The target is an ARMC9 CTLH-like domain-containing protein from Mesangiospermae.

Target sequence: MVLITTFSKLEVSILRYYIVQAVQFGRKDKLTEFFGIYGNDLLQSGQDWTPWFAIPYLKNPSLDPQFRVYFSREWFDALHLSFRNFLSEIFNGTHILQQKLCLMF

Starting nanobody binder, numbered sequentially along the chain: EVQLVESGGGLVQPGGSLRLSCAASGGTIGPGMVGWFRQAPGKEREFVAAIVTRSGGAAYADSVKGRFTISADNSKNTAYLQMNSLKPEDTAVYYCAKPSSSDGDDWGQGTLVTVSS

Every structure and outcome here is a computed prediction, and none has been confirmed by experiment.

## Candidate 1: M33K

The binder's M33, in CDR1, rests against the target's F35 and F53. If M33K goes in, is the predicted complex more or less stable?

Result: Less stable. The model cannot place this binder reliably, so its contacts are unknown. A charged lysine is probably a poor partner for two phenylalanine rings.

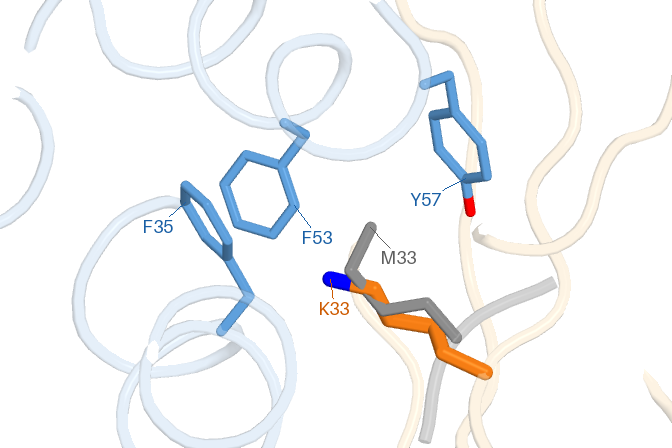
M33K is shown with target F35, F53 and Y57, with the old side chain gray, the new one orange and target residues blue. In every panel, a dashed line is a polar contact in that particular model; the text goes by what most predictions agree on, which may be fewer bonds.

## Candidate 2: M33F and A59E

Binder M33 touches target F35 and F53, while A59 in CDR2 touches target T50 and F53. Is M33F with A59E a predicted improvement over the parent sequence, the best design so far?

Result: No, it's a step backward. Again no dependable pose emerges. A rigid ring at 33 or a charge beside target F53 could be responsible.

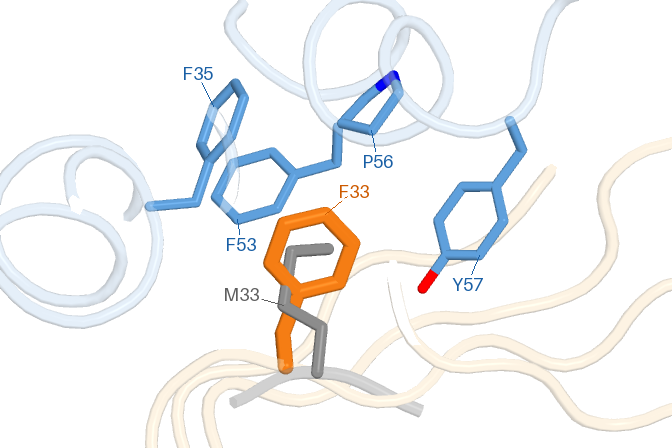
M33F is shown with target F35, F53, P56 and Y57.

## Candidate 3: R54K

The binder's R54, in CDR2, has no consistent contact with the target. Is R54K an upgrade for predicted binding?

Result: No, it's a sideways move. Lysine keeps the positive charge and finds no lasting partner either. The starting design remains the parent sequence.

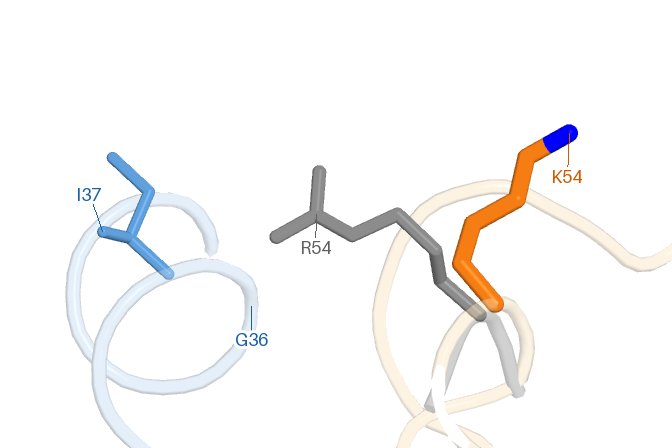
R54K is shown with target G36 and I37.

## Candidate 4: D105V

In the binder's CDR3, D105 also lacks a regular partner on the target. Does D105V make the modelled complex more or less stable?

Result: More stable. V105 lies against target Y57, which binder M33 now reaches too. Trading a carboxylate for a small hydrophobic group probably gives that ring better surroundings. D105V enters the parent sequence.

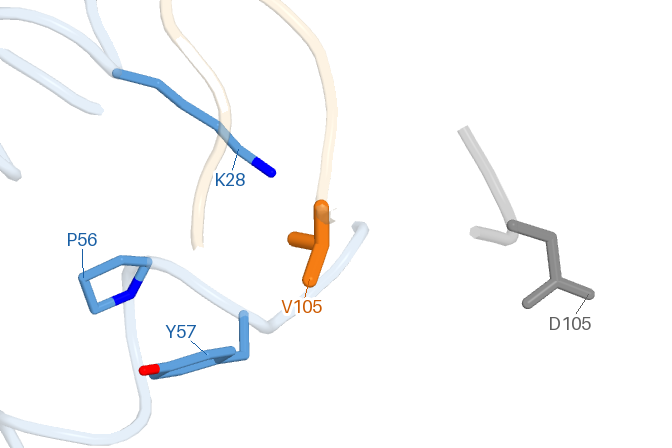
D105V is shown with target K28, P56 and Y57, with the old binder laid onto the new pose.

## Candidate 5: P99L

The binder's P99, in CDR3, sits against target P56 and Y57. Is P99L expected to improve on the parent sequence?

Result: No, it's on par. Leucine keeps both contacts and adds target T32, while binder M33 gains a backbone hydrogen bond to Y57. These additions bring no clear benefit, and proline stays.

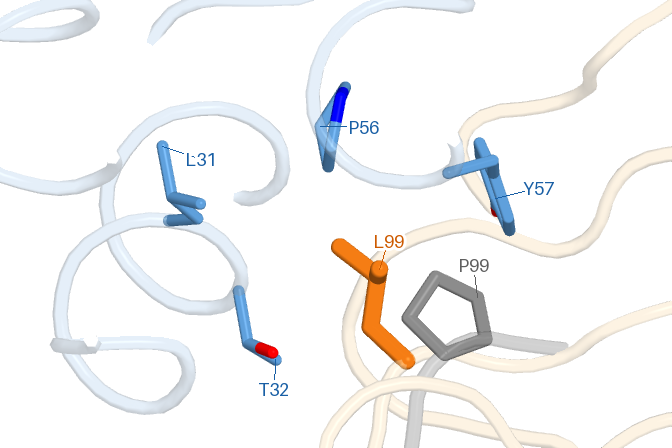
P99L is shown with target L31, T32, P56 and Y57.

## Candidate 6: G57I

The binder's G57, in CDR2, only grazes target N40 and L43. Is G57I a predicted upgrade?

Result: Yes, it's an upgrade. Isoleucine meets target G36, G39, N40 and F53. Those two helical glycines have no side chains, likely leaving a hollow for it to fill. Other contacts shift: binder M33 trades target Y57 for T32, A59 trades T50 for L43, and V52 gains F35. G57I is carried forward.

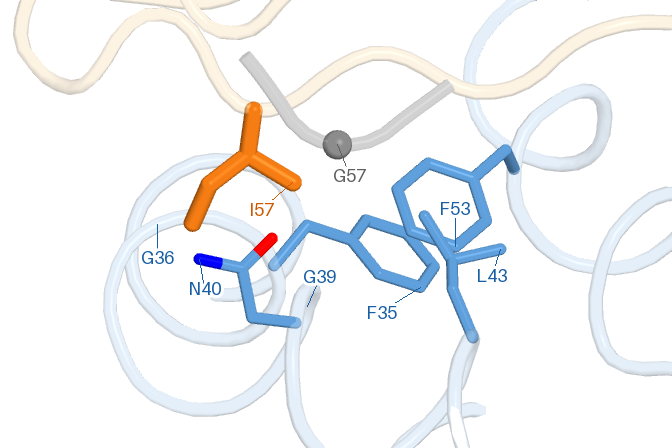
G57I is shown with target F35, G36, G39, N40, L43 and F53.

## Candidate 7: S102P

In the parent sequence, S102 of CDR3 just brushes target G26 and K28. With S102P, is the computed complex more or less stable?

Result: About equally stable. A hydrogen bond forms between the backbones of P102 and target K28, perhaps too peripheral to matter. Serine stays.

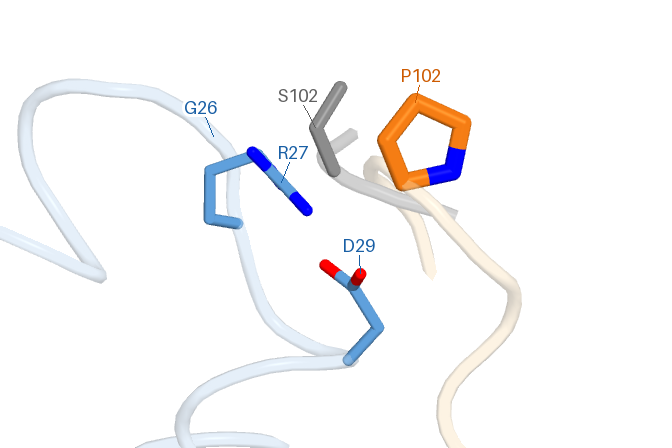
S102P is shown with target G26, R27 and D29, with the old binder laid onto the new pose.

## Candidate 8: V105L

Binder V105 leans on target Y57. Does V105L improve predicted binding?

Result: No, it's a step backward. Leucine still touches Y57, but binder M33 loses target F53 while gaining Y57. The longer side chain may disturb the packing around the tyrosine, so valine stays.

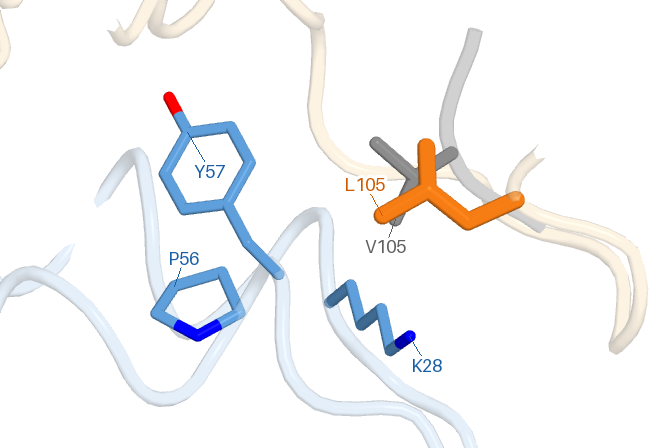
V105L is shown with target K28, P56 and Y57.

## Candidate 9: A97L and V105I

The binder's A97 and V105, both in CDR3, touch target Y57. Is A97L with V105I an upgrade in the model?

Result: No, it's a downgrade. Both larger residues keep touching Y57, and binder M33 again loses target F53. Crowding is plausible, though neither substitution can be blamed individually.

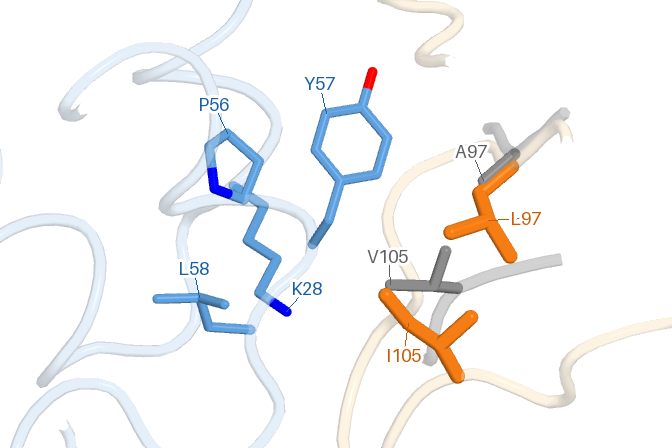
V105I and A97L are shown with target K28, P56, Y57 and L58.

## Candidate 10: A97I

Binder A97 presents just a methyl group to target Y57. Does A97I make the predicted complex more or less stable?

Result: Much less stable. I97 touches Y57 and binder M33 reaches it too, but V105 loses its contact with that ring. Together with candidate 9, this suggests little spare room at position 97.

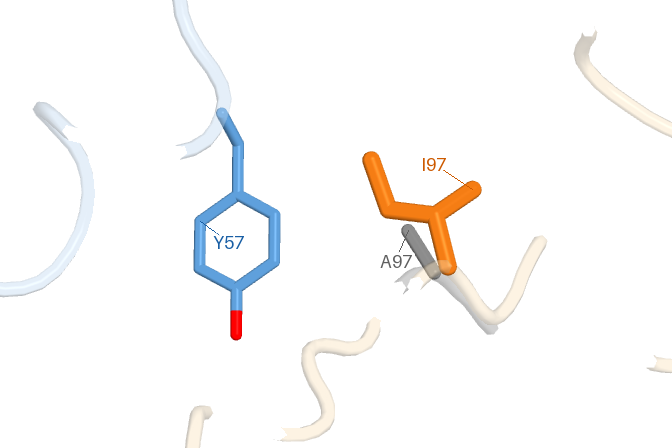
A97I is shown with target Y57.

## Candidate 11: A59I

Binder A59 now rests against target L43 and F53. Is A59I a predicted improvement over the parent sequence?

Result: No, it's a large step backward. Isoleucine keeps the same partners, while binder V52 loses target F35. Binder D62 also moves away from the like-charged target D48, but any relief is insufficient. The extra bulk may wedge CDR2 away from the target.

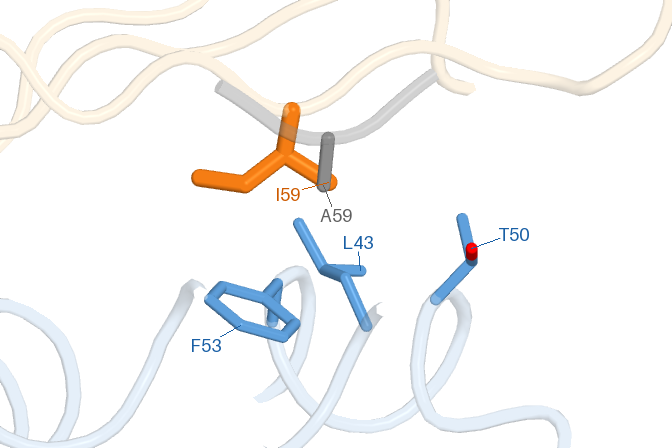
A59I is shown with target L43, T50 and F53.

## Candidate 12: I57A and V105T

Binder I57 covers target G36, G39, N40 and F53, and V105 touches target Y57. Is I57A with V105T an upgrade for expected binding?

Result: No, it's a sideways move. Alanine keeps only G39 and N40, and binder A59 loses target L43. Threonine holds the Y57 contact and hydrogen-bonds to its backbone. Binder M33 gains target P56 and Y57, V34 gains a backbone hydrogen bond to Y57, and D62 leaves target D48. Gains and losses may cancel, and neither substitution is kept.

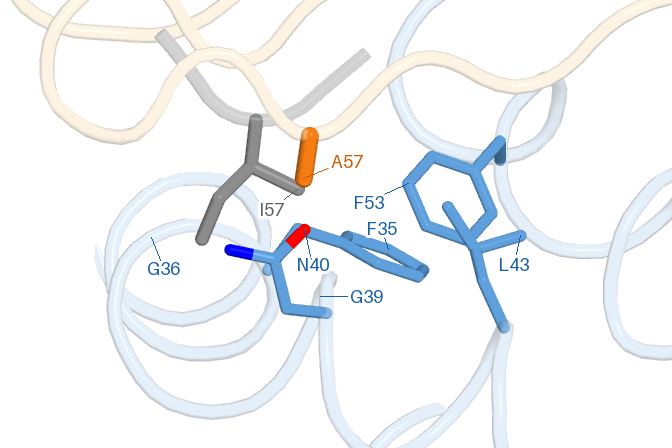
I57A is shown with target F35, G36, G39, N40, L43 and F53.

## Candidate 13: V34I and P99L

The binder's V34, in CDR1, hardly reaches target Y57, while P99 touches P56 and Y57. With V34I and P99L, is the modelled complex more or less stable?

Result: More stable. Both positions keep much the same contacts. Binder M33 gives up target T32 but gains packing and a backbone hydrogen bond with Y57, and binder D103 reaches target G26. The pair may seat the loops better. P99L alone was neutral in an earlier parent sequence and V34I is untested alone, so the credit goes to the combination. Both are carried forward.

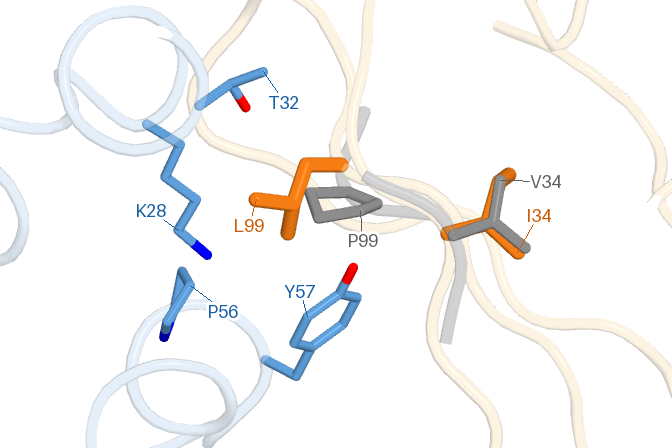
P99L and V34I are shown with target K28, T32, P56 and Y57.

## Candidate 14: L99D

Binder L99 lies against target P56 and Y57. Is L99D a predicted improvement?

Result: No, it's a large step backward. Aspartate touches target K28 and Y57 and hydrogen-bonds to T32, but loses P56, and binder D103 loses target G26. Proline and leucine both offer nonpolar surface here, and the new hydrogen bond probably cannot repay the cost of burying a charge.

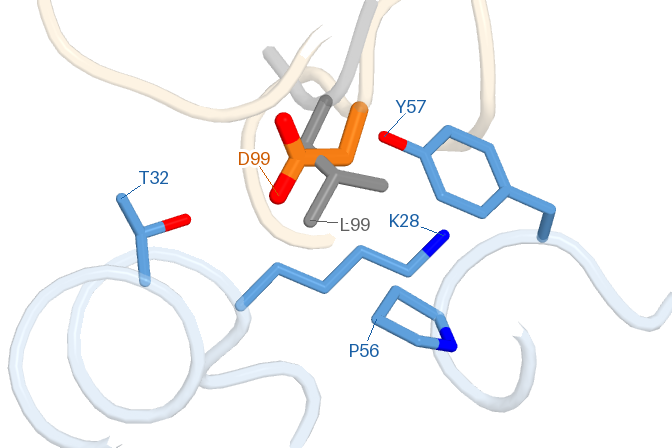
L99D is shown with target K28, T32, P56 and Y57.

## Candidate 15: V52E and I57L

In the binder's CDR2, V52 touches target F35 and G36, and I57 covers G36, G39, N40 and F53. Is V52E with I57L a computed upgrade?

Result: No, it's a downgrade. Glutamate exchanges target F35 for T32, leucine exchanges G36 for L43, and binder M33 shifts from Y57 to T32. A charge near F35 may be costly, but leucine's different shape could also contribute.

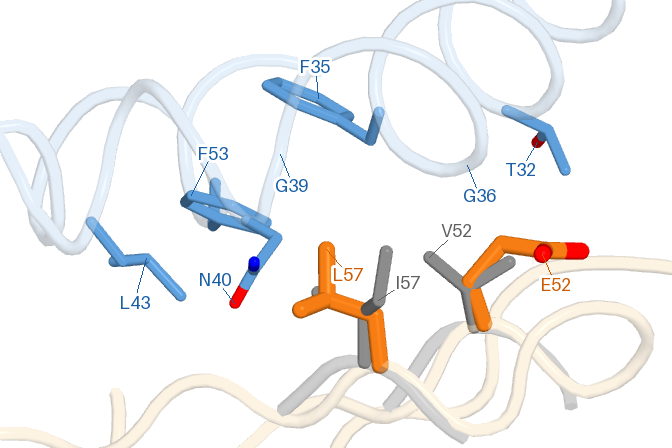
I57L and V52E are shown with target T32, F35, G36, G39, N40, L43 and F53.

## Candidate 16: S55L and K98F

Binder S55 in CDR2 skims target G36, and K98 in CDR3 skims target Y57. Do S55L and K98F make the predicted complex more or less stable?

Result: About equally stable. L55 settles against G36, F98 stays marginal, and binder L99 gains target K28. However, binder V52 loses G36 and binder G35 loses its backbone hydrogen bond to Y57. The changes may offset each other, and neither substitution is kept.

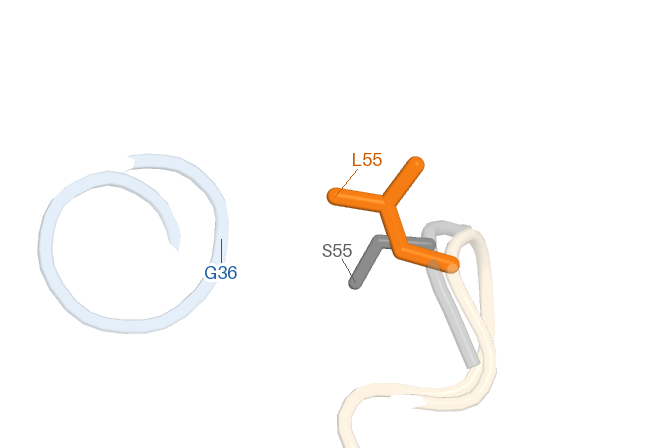
S55L is shown with target G36.

## What the target wants

The best design is candidate 13, which carries V34I, G57I, P99L and D105V. It has a confidently modelled interface and is predicted to bind far better than the starting nanobody.

Final sequence: EVQLVESGGGLVQPGGSLRLSCAASGGTIGPGMIGWFRQAPGKEREFVAAIVTRSGIAAYADSVKGRFTISADNSKNTAYLQMNSLKPEDTAVYYCAKLSSSDGVDWGQGTLVTVSS

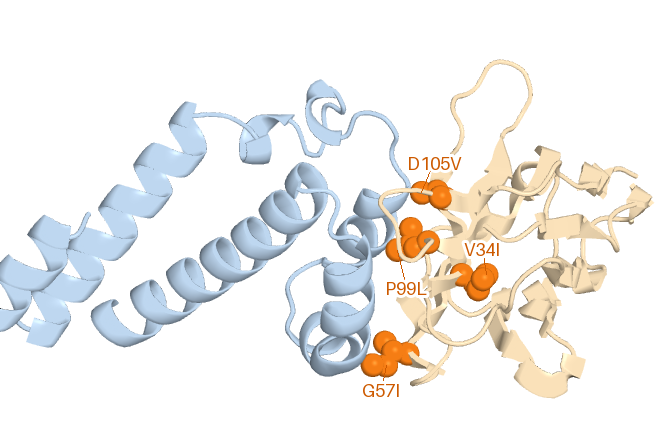
The final complex shows the target in pale blue, the binder in pale orange and side chains that differ from the start as orange spheres.

The predictions favor a snug, largely nonpolar pocket for target Y57. Binder M33, F37, A97, L99, V105 and W107 surround it, with backbone hydrogen bonds from M33 and G35. The preferred residues are methionine at 33, small alanine at 97 and compact valine at 105, with leucine at 99 accompanied by isoleucine at 34.

A second patch centers on target F35, G36, G39 and F53. Here the predictions favor isoleucine at binder position 57, supported by valine at 52 and alanine at 59, while framework F47 covers target T50 and A54 nearby.

They disfavor charge at binder positions 33 and 99, and possibly at 52 and 59, as well as added bulk at 59, 97 and 105. Hydrophobic side chains seem to help where there is room to fill, and extra contacts alone do not ensure better predicted binding.